Interviewer: The target is small ribosomal subunit protein uS17, from the Patescibacteria group: MTTTNSSKRTDVRRSLIGTVTSNAMAKTIVVRVERMVQHPKYGKTYMVSKKYKAHDAEGKARLGDVVEIQETRPLSADKRWRYIKTITENK

The starting binder is a nanobody, with each chain numbered sequentially: EVQLVESGGGVVQPGGSLRLSCAASGSILSPQLMAWYRQAPGKQRELVALILLNGLENSADSVKGRFTISRVNAKDTVYLQMNSLRPEDTALYYCYMADTVNFLLLSYWGQGTLVTVSS

Modelled complex:
Amino acid sequence: MTTTNSSKRTDVRRSLIGTVTSNAMAKTIVVRVERMVQHPKYGKTYMVSKKYKAHDAEGKARLGDVVEIQETRPLSADKRWRYIKTITENK
Amino acid sequence: EVQLVESGGGVVQPGGSLRLSCAASGSILSPQLMAWYRQAPGKQRELVALILLNGLENSADSVKGRFTISRVNAKDTVYLQMNSLRPEDTALYYCYMADTVNFLLLSYWGQGTLVTVSS
Repeated sequence: MTTTNSSKRTDVRRSLIGTVTSNAMAKTIVVRVERMVQHPKYGKTYMVSKKYKAHDAEGKARLGDVVEIQETRPLSADKRWRYIKTITENK
Repeated sequence: EVQLVESGGGVVQPGGSLRLSCAASGSILSPQLMAWYRQAPGKQRELVALILLNGLENSADSVKGRFTISRVNAKDTVYLQMNSLRPEDTALYYCYMADTVNFLLLSYWGQGTLVTVSS
């Protein structure tokens, strides 16, 4: 079966916005992403937080930056995201 | 469908103050990011200030200490308090919001509100 999918759903790349919480590893940043979710049964909202490892080949992201990362092919066992751009630099 | 409605622009003298507001219609969840951009005649659009869902905020160096961004998550509303206005702050100010729906980043822009700082 060919993986060349004519459907739009298999070519959509996920993007996330978050804050860089670590850039200690070579070409790798950790980005904390927070978003509000609504409970499916009760309707109340709550904030969830998750950390993502992202590839930063050029080392552009700095600790505390607000960045956009985008889903990519796996670069290692636990690195499936890449740095796209800095939205704002840390002060 | 989400629409952003800006208000609060106007004409003000140097040193004056204005408060911009922007509300999102149709949203049930607070956007991850709310921001204000501006575009002066003949210049590219630039980020003025942003605020994240957790309250972390940042602003352009040119407006630090003079402009304060804030948000009210329950109303999906963002504000920009502009103090000590200068003629170089004259621009069309755009509200911007970004949110993730099913890991897709969606972006929304307002139509802009004009701020004119002149004597």

Designer: The structures and binding effects described here, however plausible, are only predictions.

Interviewer: In the first trial, does predicted binding get worse or better with I28L and A98E?

Designer: Worse, most likely, so the starting binder remains the parent sequence. Its I28 has no steady contact, and A98 only grazes target I17. The variant cannot be placed with confidence. A charge beside a hydrophobic residue may be unwelcome, but either mutation could be responsible.

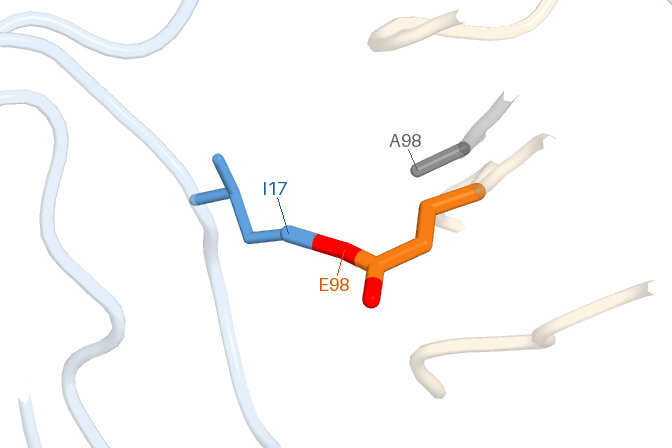
A98E near target I17, with the old side chain gray, the new one orange and target residues blue. Only one of the repeated predictions is pictured each time, with dashes for its possible hydrogen bonds; the description keeps to bonds found in a majority of the models.

Interviewer: Is binding worse or better with F103M and L105I, both in CDR3?

Designer: Neither, as modelled, so neither is kept. Methionine preserves the packing on target R14 and L16 and the backbone hydrogen bond with S15, and adds W81. Isoleucine still lies against target S15 and I17, and adds E68. These hydrophobic replacements seem to do much the same job.

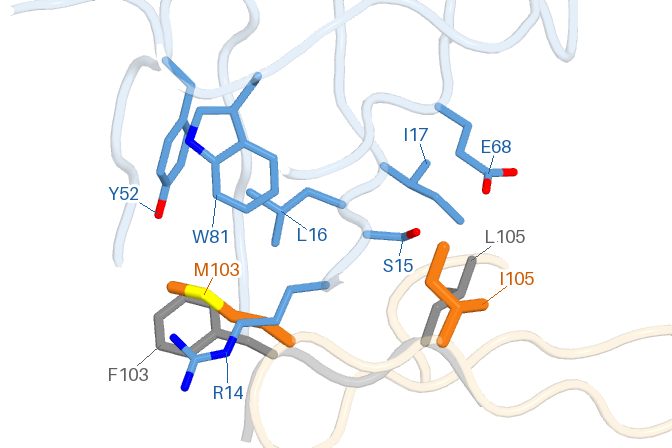
F103M and L105I with target R14, S15, L16, I17, E68 and W81.

Interviewer: If L56I were made in CDR2, would binding suffer?

Designer: No, it is predicted to hold steady, and the leucine stays. It brushes target T19 and V66, while isoleucine brushes T19 and R32. Such light contact probably contributes little.

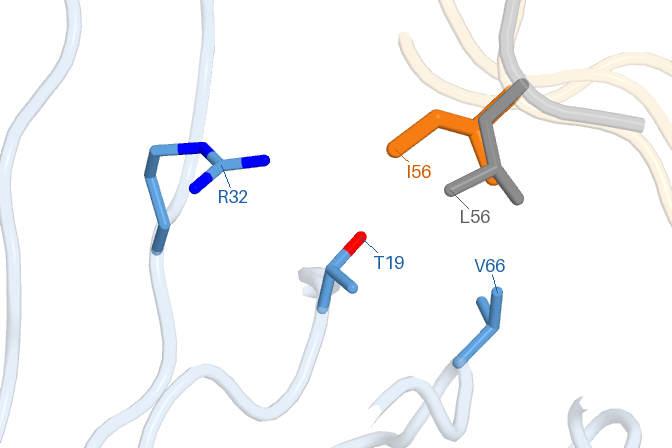
L56I near target T19, R32 and V66.

Interviewer: Can you tell me how L56Y fares together with T100I?

Designer: Most likely there is no real change, and both are set aside. Tyrosine finds no steady contact. In CDR3, isoleucine packs on target L16, which threonine scarcely reached, but binder Q32 loses its packing on target R35.

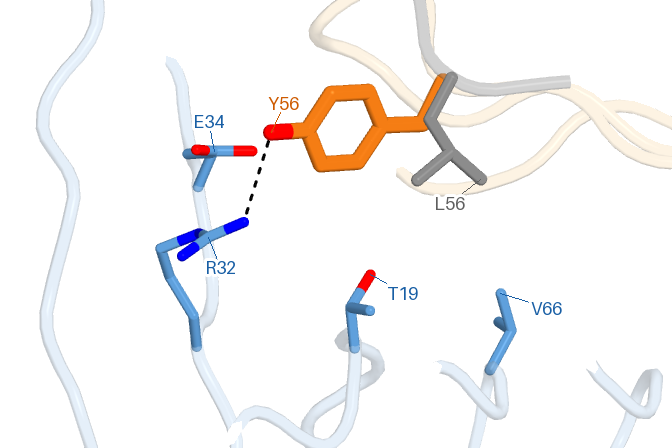
L56Y near target T19, R32, E34 and V66.

Interviewer: Is binding worse or better with N54I in CDR2?

Designer: It is computed to be about the same, so N54 stays. Asparagine hydrogen-bonds to target E34 and rests against it. Isoleucine cannot form that bond, but packs on both E34 and M47, which may compensate.

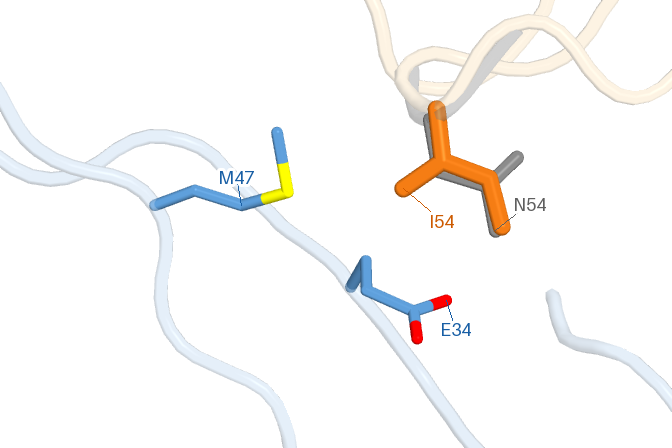
N54I beside target E34 and M47.

Interviewer: Would binding suffer with L50I and N58S, also in CDR2?

Designer: No, it should hold steady, and the parent sequence stands. Isoleucine keeps leucine's contact with target T88 but loses I87. Serine gives up asparagine's packing on target T88 and its hydrogen bond to the E89 backbone. Those contacts appear dispensable here.

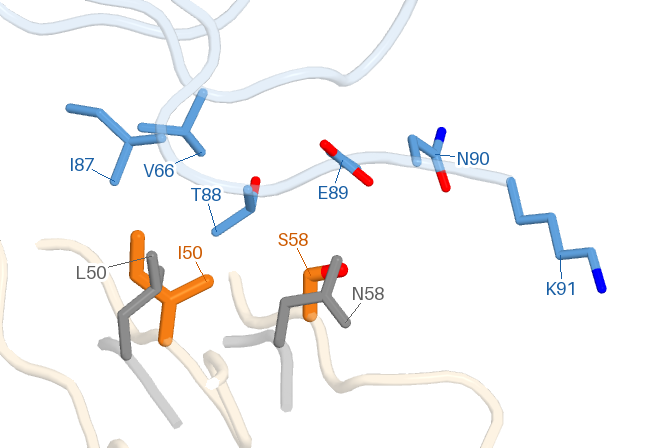
L50I and N58S near target I87, T88 and E89.

Interviewer: Does binding get worse or better with F103S and L105Y?

Designer: Far worse, most likely, and both are dropped. The original pair covers target R14 through I17, whereas the variant has no reliable binding position. Serine removes a large hydrophobic surface and tyrosine adds bulk, so either could disturb CDR3's fit along that strand.

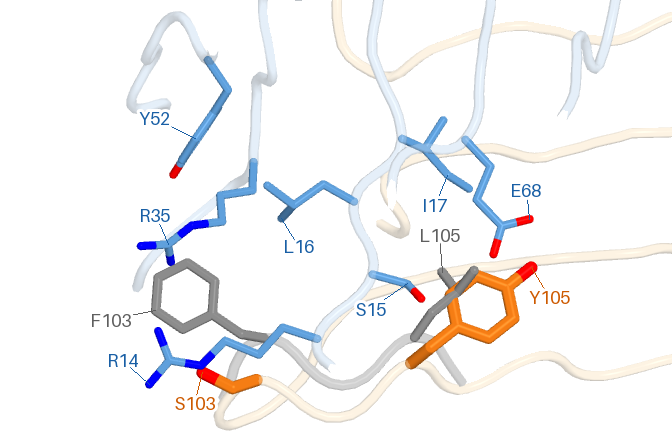
F103S and L105Y, laid onto the earlier design's pose, with target R14, S15, L16 and I17.

Interviewer: Is binding worse or better with S107K in CDR3?

Designer: Better, by the prediction, and S107K joins the parent sequence. Serine has no steady partner, but the long, positive lysine forms a salt bridge with target E68, apparently outweighing the like charge of target K85 nearby. Binder L105 also gains packing on E68, and framework D61 pairs with target K91.

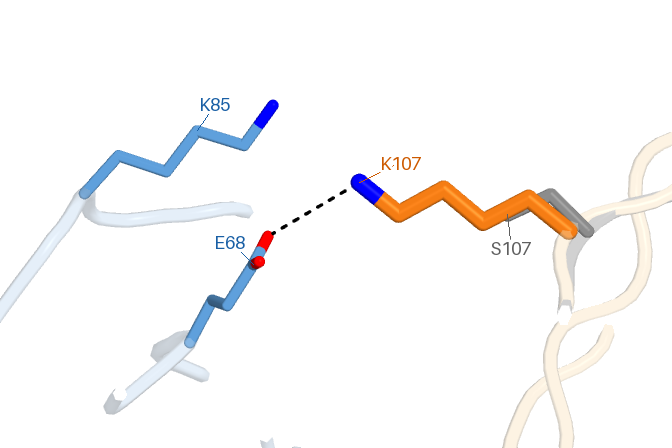
S107K with target E68 and K85.

Interviewer: If N58R and L104Y were made, would binding suffer?

Designer: No, it is expected to improve, and both are carried forward. Arginine keeps asparagine's contacts with target T88 and E89, and adds hydrogen bonds to the G64 backbone and to N90, on which it also packs. Its reach and several hydrogen-bond donors seem to suit these scattered acceptors. In CDR3, tyrosine packs on target R14, where leucine met V12. The credit cannot be divided between them.

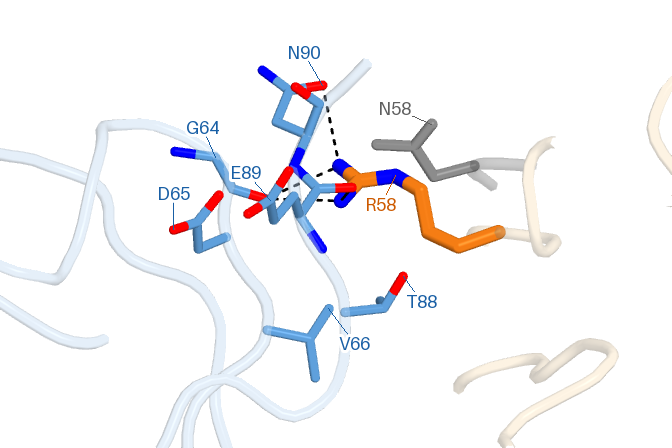
N58R with target G64, T88, E89 and N90.

Interviewer: Can you tell me which way binding goes with L33I in CDR1 and L52F in CDR2?

Designer: Far worse, most likely, so both leucines stay. Position 33 still touches target I17 and I87, and position 52 still touches V66, but the whole binder shifts. Its N54 loses the hydrogen bond to target E34, and its L53 leaves target R35. This hydrophobic patch may be sensitive to shape, whether the trouble is isoleucine's branching or phenylalanine's bulk.

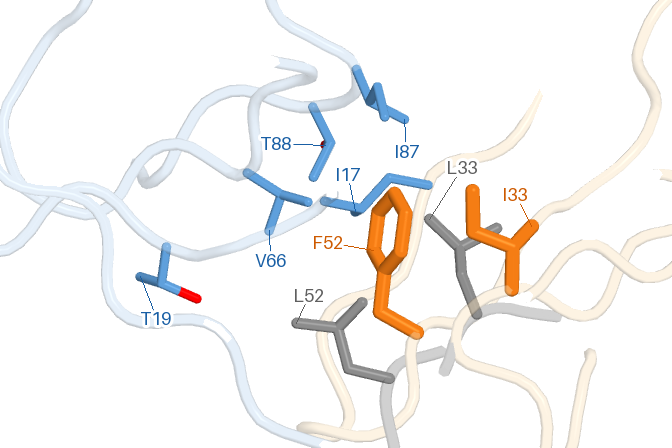
L33I and L52F with target I17, V66 and I87.

Interviewer: Is binding worse or better with L105Y alone?

Designer: Worse in the prediction, and it is not kept. Tyrosine touches target S15, I17 and E68 just as leucine does, but binder K107 loses its salt bridge to E68 and binder Y104 leaves target R14. The larger ring may displace its neighbours in the loop.

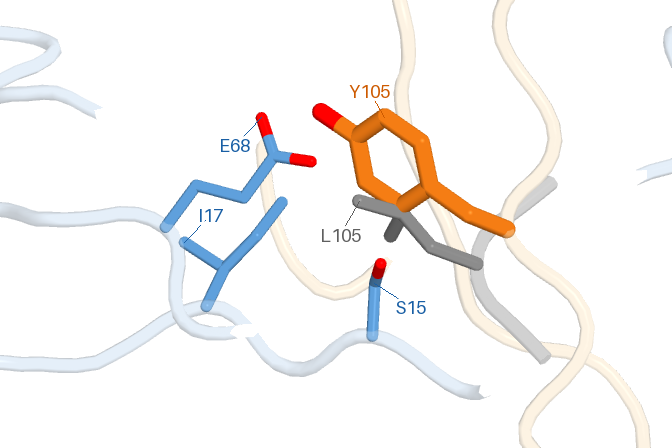
L105Y against target S15, I17 and E68.

Interviewer: Would binding suffer with L29Y in CDR1 and T100L in CDR3?

Designer: No, modelled binding actually improves, and both enter the parent sequence. L29 packs on target M36, V37, Q38 and T45, while tyrosine only skims M36. However, binder S30 gains a hydrogen bond to the M36 backbone, and binder Q32 settles against target I17. Leucine at 100 keeps threonine's contact with target L16 and adds R35. A better seating of both loops could explain the gain, though neither mutation is tested alone.

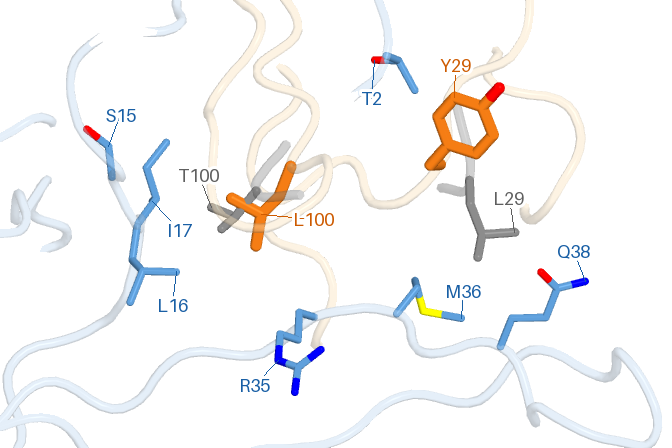
L29Y and T100L with target L16, R35, M36 and Q38.

Interviewer: Does binding get worse or better with L53F in CDR2?

Designer: Worse, most likely, so L53 remains. Phenylalanine retains the packing on target E34, R35 and M36 and even adds M47. The contacts don't explain this decline.

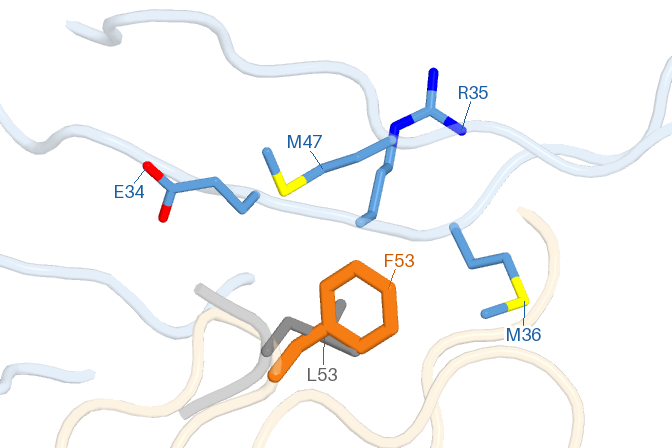
L53F against target E34, R35, M36 and M47.

Interviewer: Is binding worse or better with Y104D?

Designer: It is predicted to be worse, and tyrosine stays. In the current parent sequence, its ring lies against target D11, R13 and R14. Aspartate makes no steady contact, despite the two arginines, and binder S30 loses its hydrogen bond to target M36. This site seems to value packing surface over a short negative side chain.

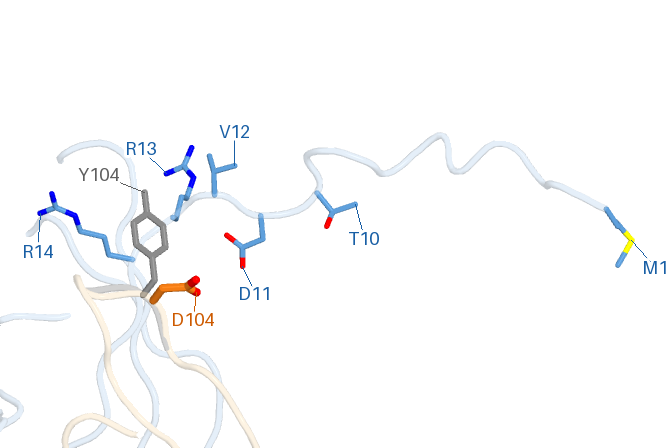
Y104D near target D11, R13 and R14.

Interviewer: If L106W and K107R were made in CDR3, would binding suffer?

Designer: No, it should stay about level, and neither is adopted. Tryptophan packs on target R9 and T10, where leucine just grazed T10. Arginine keeps the salt bridge with target E68 and adds one with D11. Binder L105, though, loses contact with target L16 and E68, perhaps cancelling those gains.

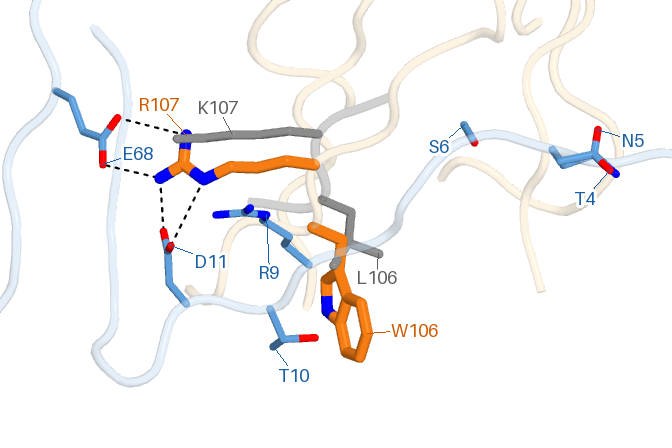
L106W and K107R with target R9, T10, D11 and E68.

Interviewer: Can you tell me how binding responds to L56D?

Designer: Most likely it hardly changes, so L56 stays. Aspartate replaces faint contacts with a salt bridge to target R32. Meanwhile binder N54 loses its hydrogen bond to target E34, and binder R58 loses those to target E89 and N90. It looks like an even trade.

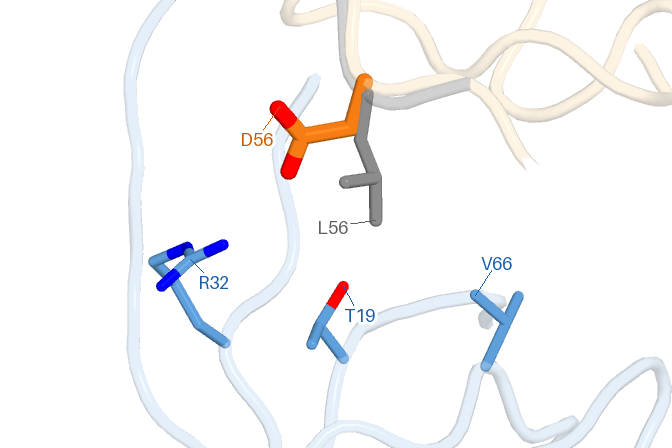
L56D near target T19, R32 and V66.

Interviewer: Is binding worse or better with L105A?

Designer: Far worse, as computed, and leucine is retained. It spans target S15, L16, I17 and E68, while alanine reaches only I17. Binder L33 also loses target I17, and S30 its bond to target M36. With tyrosine also unfavorable, this site appears to need a medium-sized hydrophobic side chain.

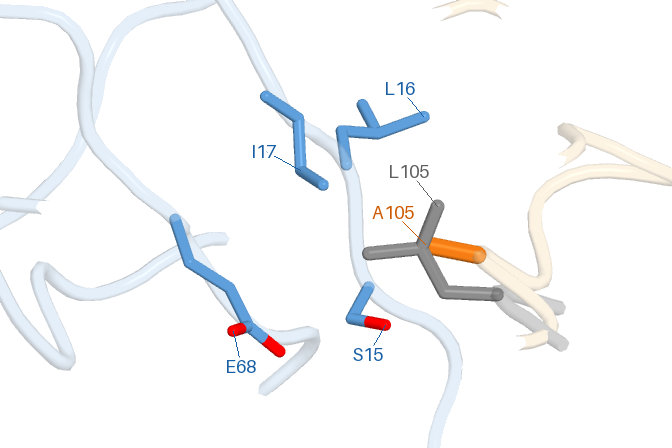
L105A with target S15, L16, I17 and E68.

Interviewer: Would binding suffer with L52P and R58G?

Designer: Yes, the predicted loss is large, and both are discarded. Proline still touches target V66, but glycine loses all of arginine's contacts with target G64, T88, E89 and N90, and the binder shifts. Proline constrains a backbone and glycine loosens it, so either might also reshape CDR2.

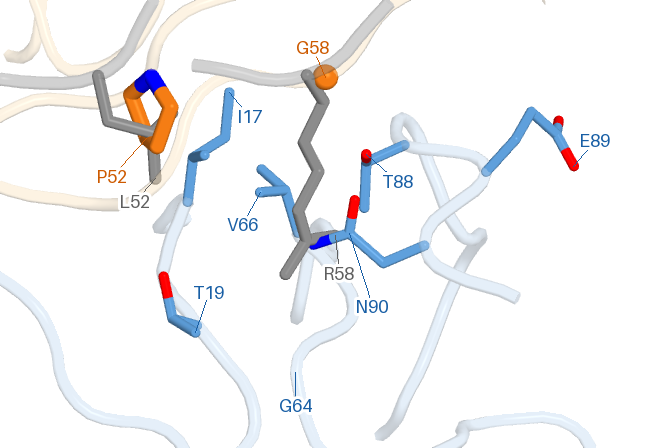
L52P and R58G near target G64, V66, T88, E89 and N90.

Interviewer: Which design is best overall?

Designer: The one carrying L29Y, N58R, T100L, L104Y and S107K. It has a confidently modelled interface and is predicted to bind far better than the starting nanobody: EVQLVESGGGVVQPGGSLRLSCAASGSIYSPQLMAWYRQAPGKQRELVALILLNGLERSADSVKGRFTISRVNAKDTVYLQMNSLRPEDTALYYCYMADLVNFYLLKYWGQGTLVTVSS

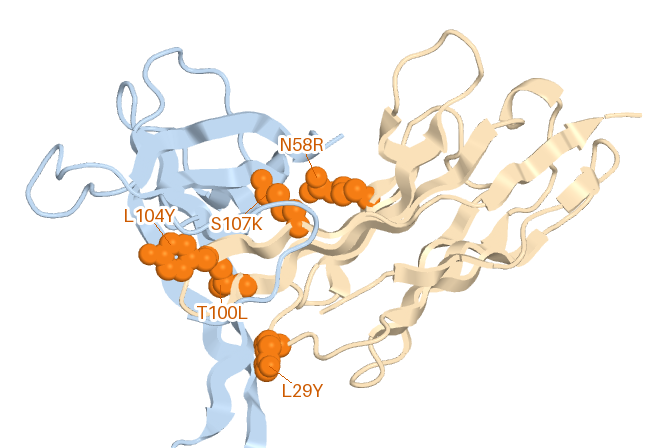
The final complex, with the target pale blue, the binder pale orange and side chains that differ from the start as orange spheres.

Interviewer: What does this target want from a binder?

Designer: The predictions favor hydrophobic cover along target R14 to I17, supplied by binder L100, F103 and L105, with F103 also bonding backbone to backbone with target S15. Methionine at 103 with isoleucine at 105 is tolerated. They also favor leucines at binder 33 and 52 against target I17, I87 and V66, and at 53 against target E34 to M36.

Around that core, they favor a positive side chain at binder 107 for target E68, a broad ring at 104 against target R13 and R14, and probably a long hydrogen-bond donor at 58 for target G64, E89 and N90. Binder position 56 accepts varied chemistry without benefit.

They argue against alanine or tyrosine at 105, phenylalanine at 53 and aspartate at 104. Changes at 33, 52 and 98, and serine at 103, deserve caution, although they appear only in paired mutations. An added contact often brings no predicted gain when neighbouring residues lose theirs.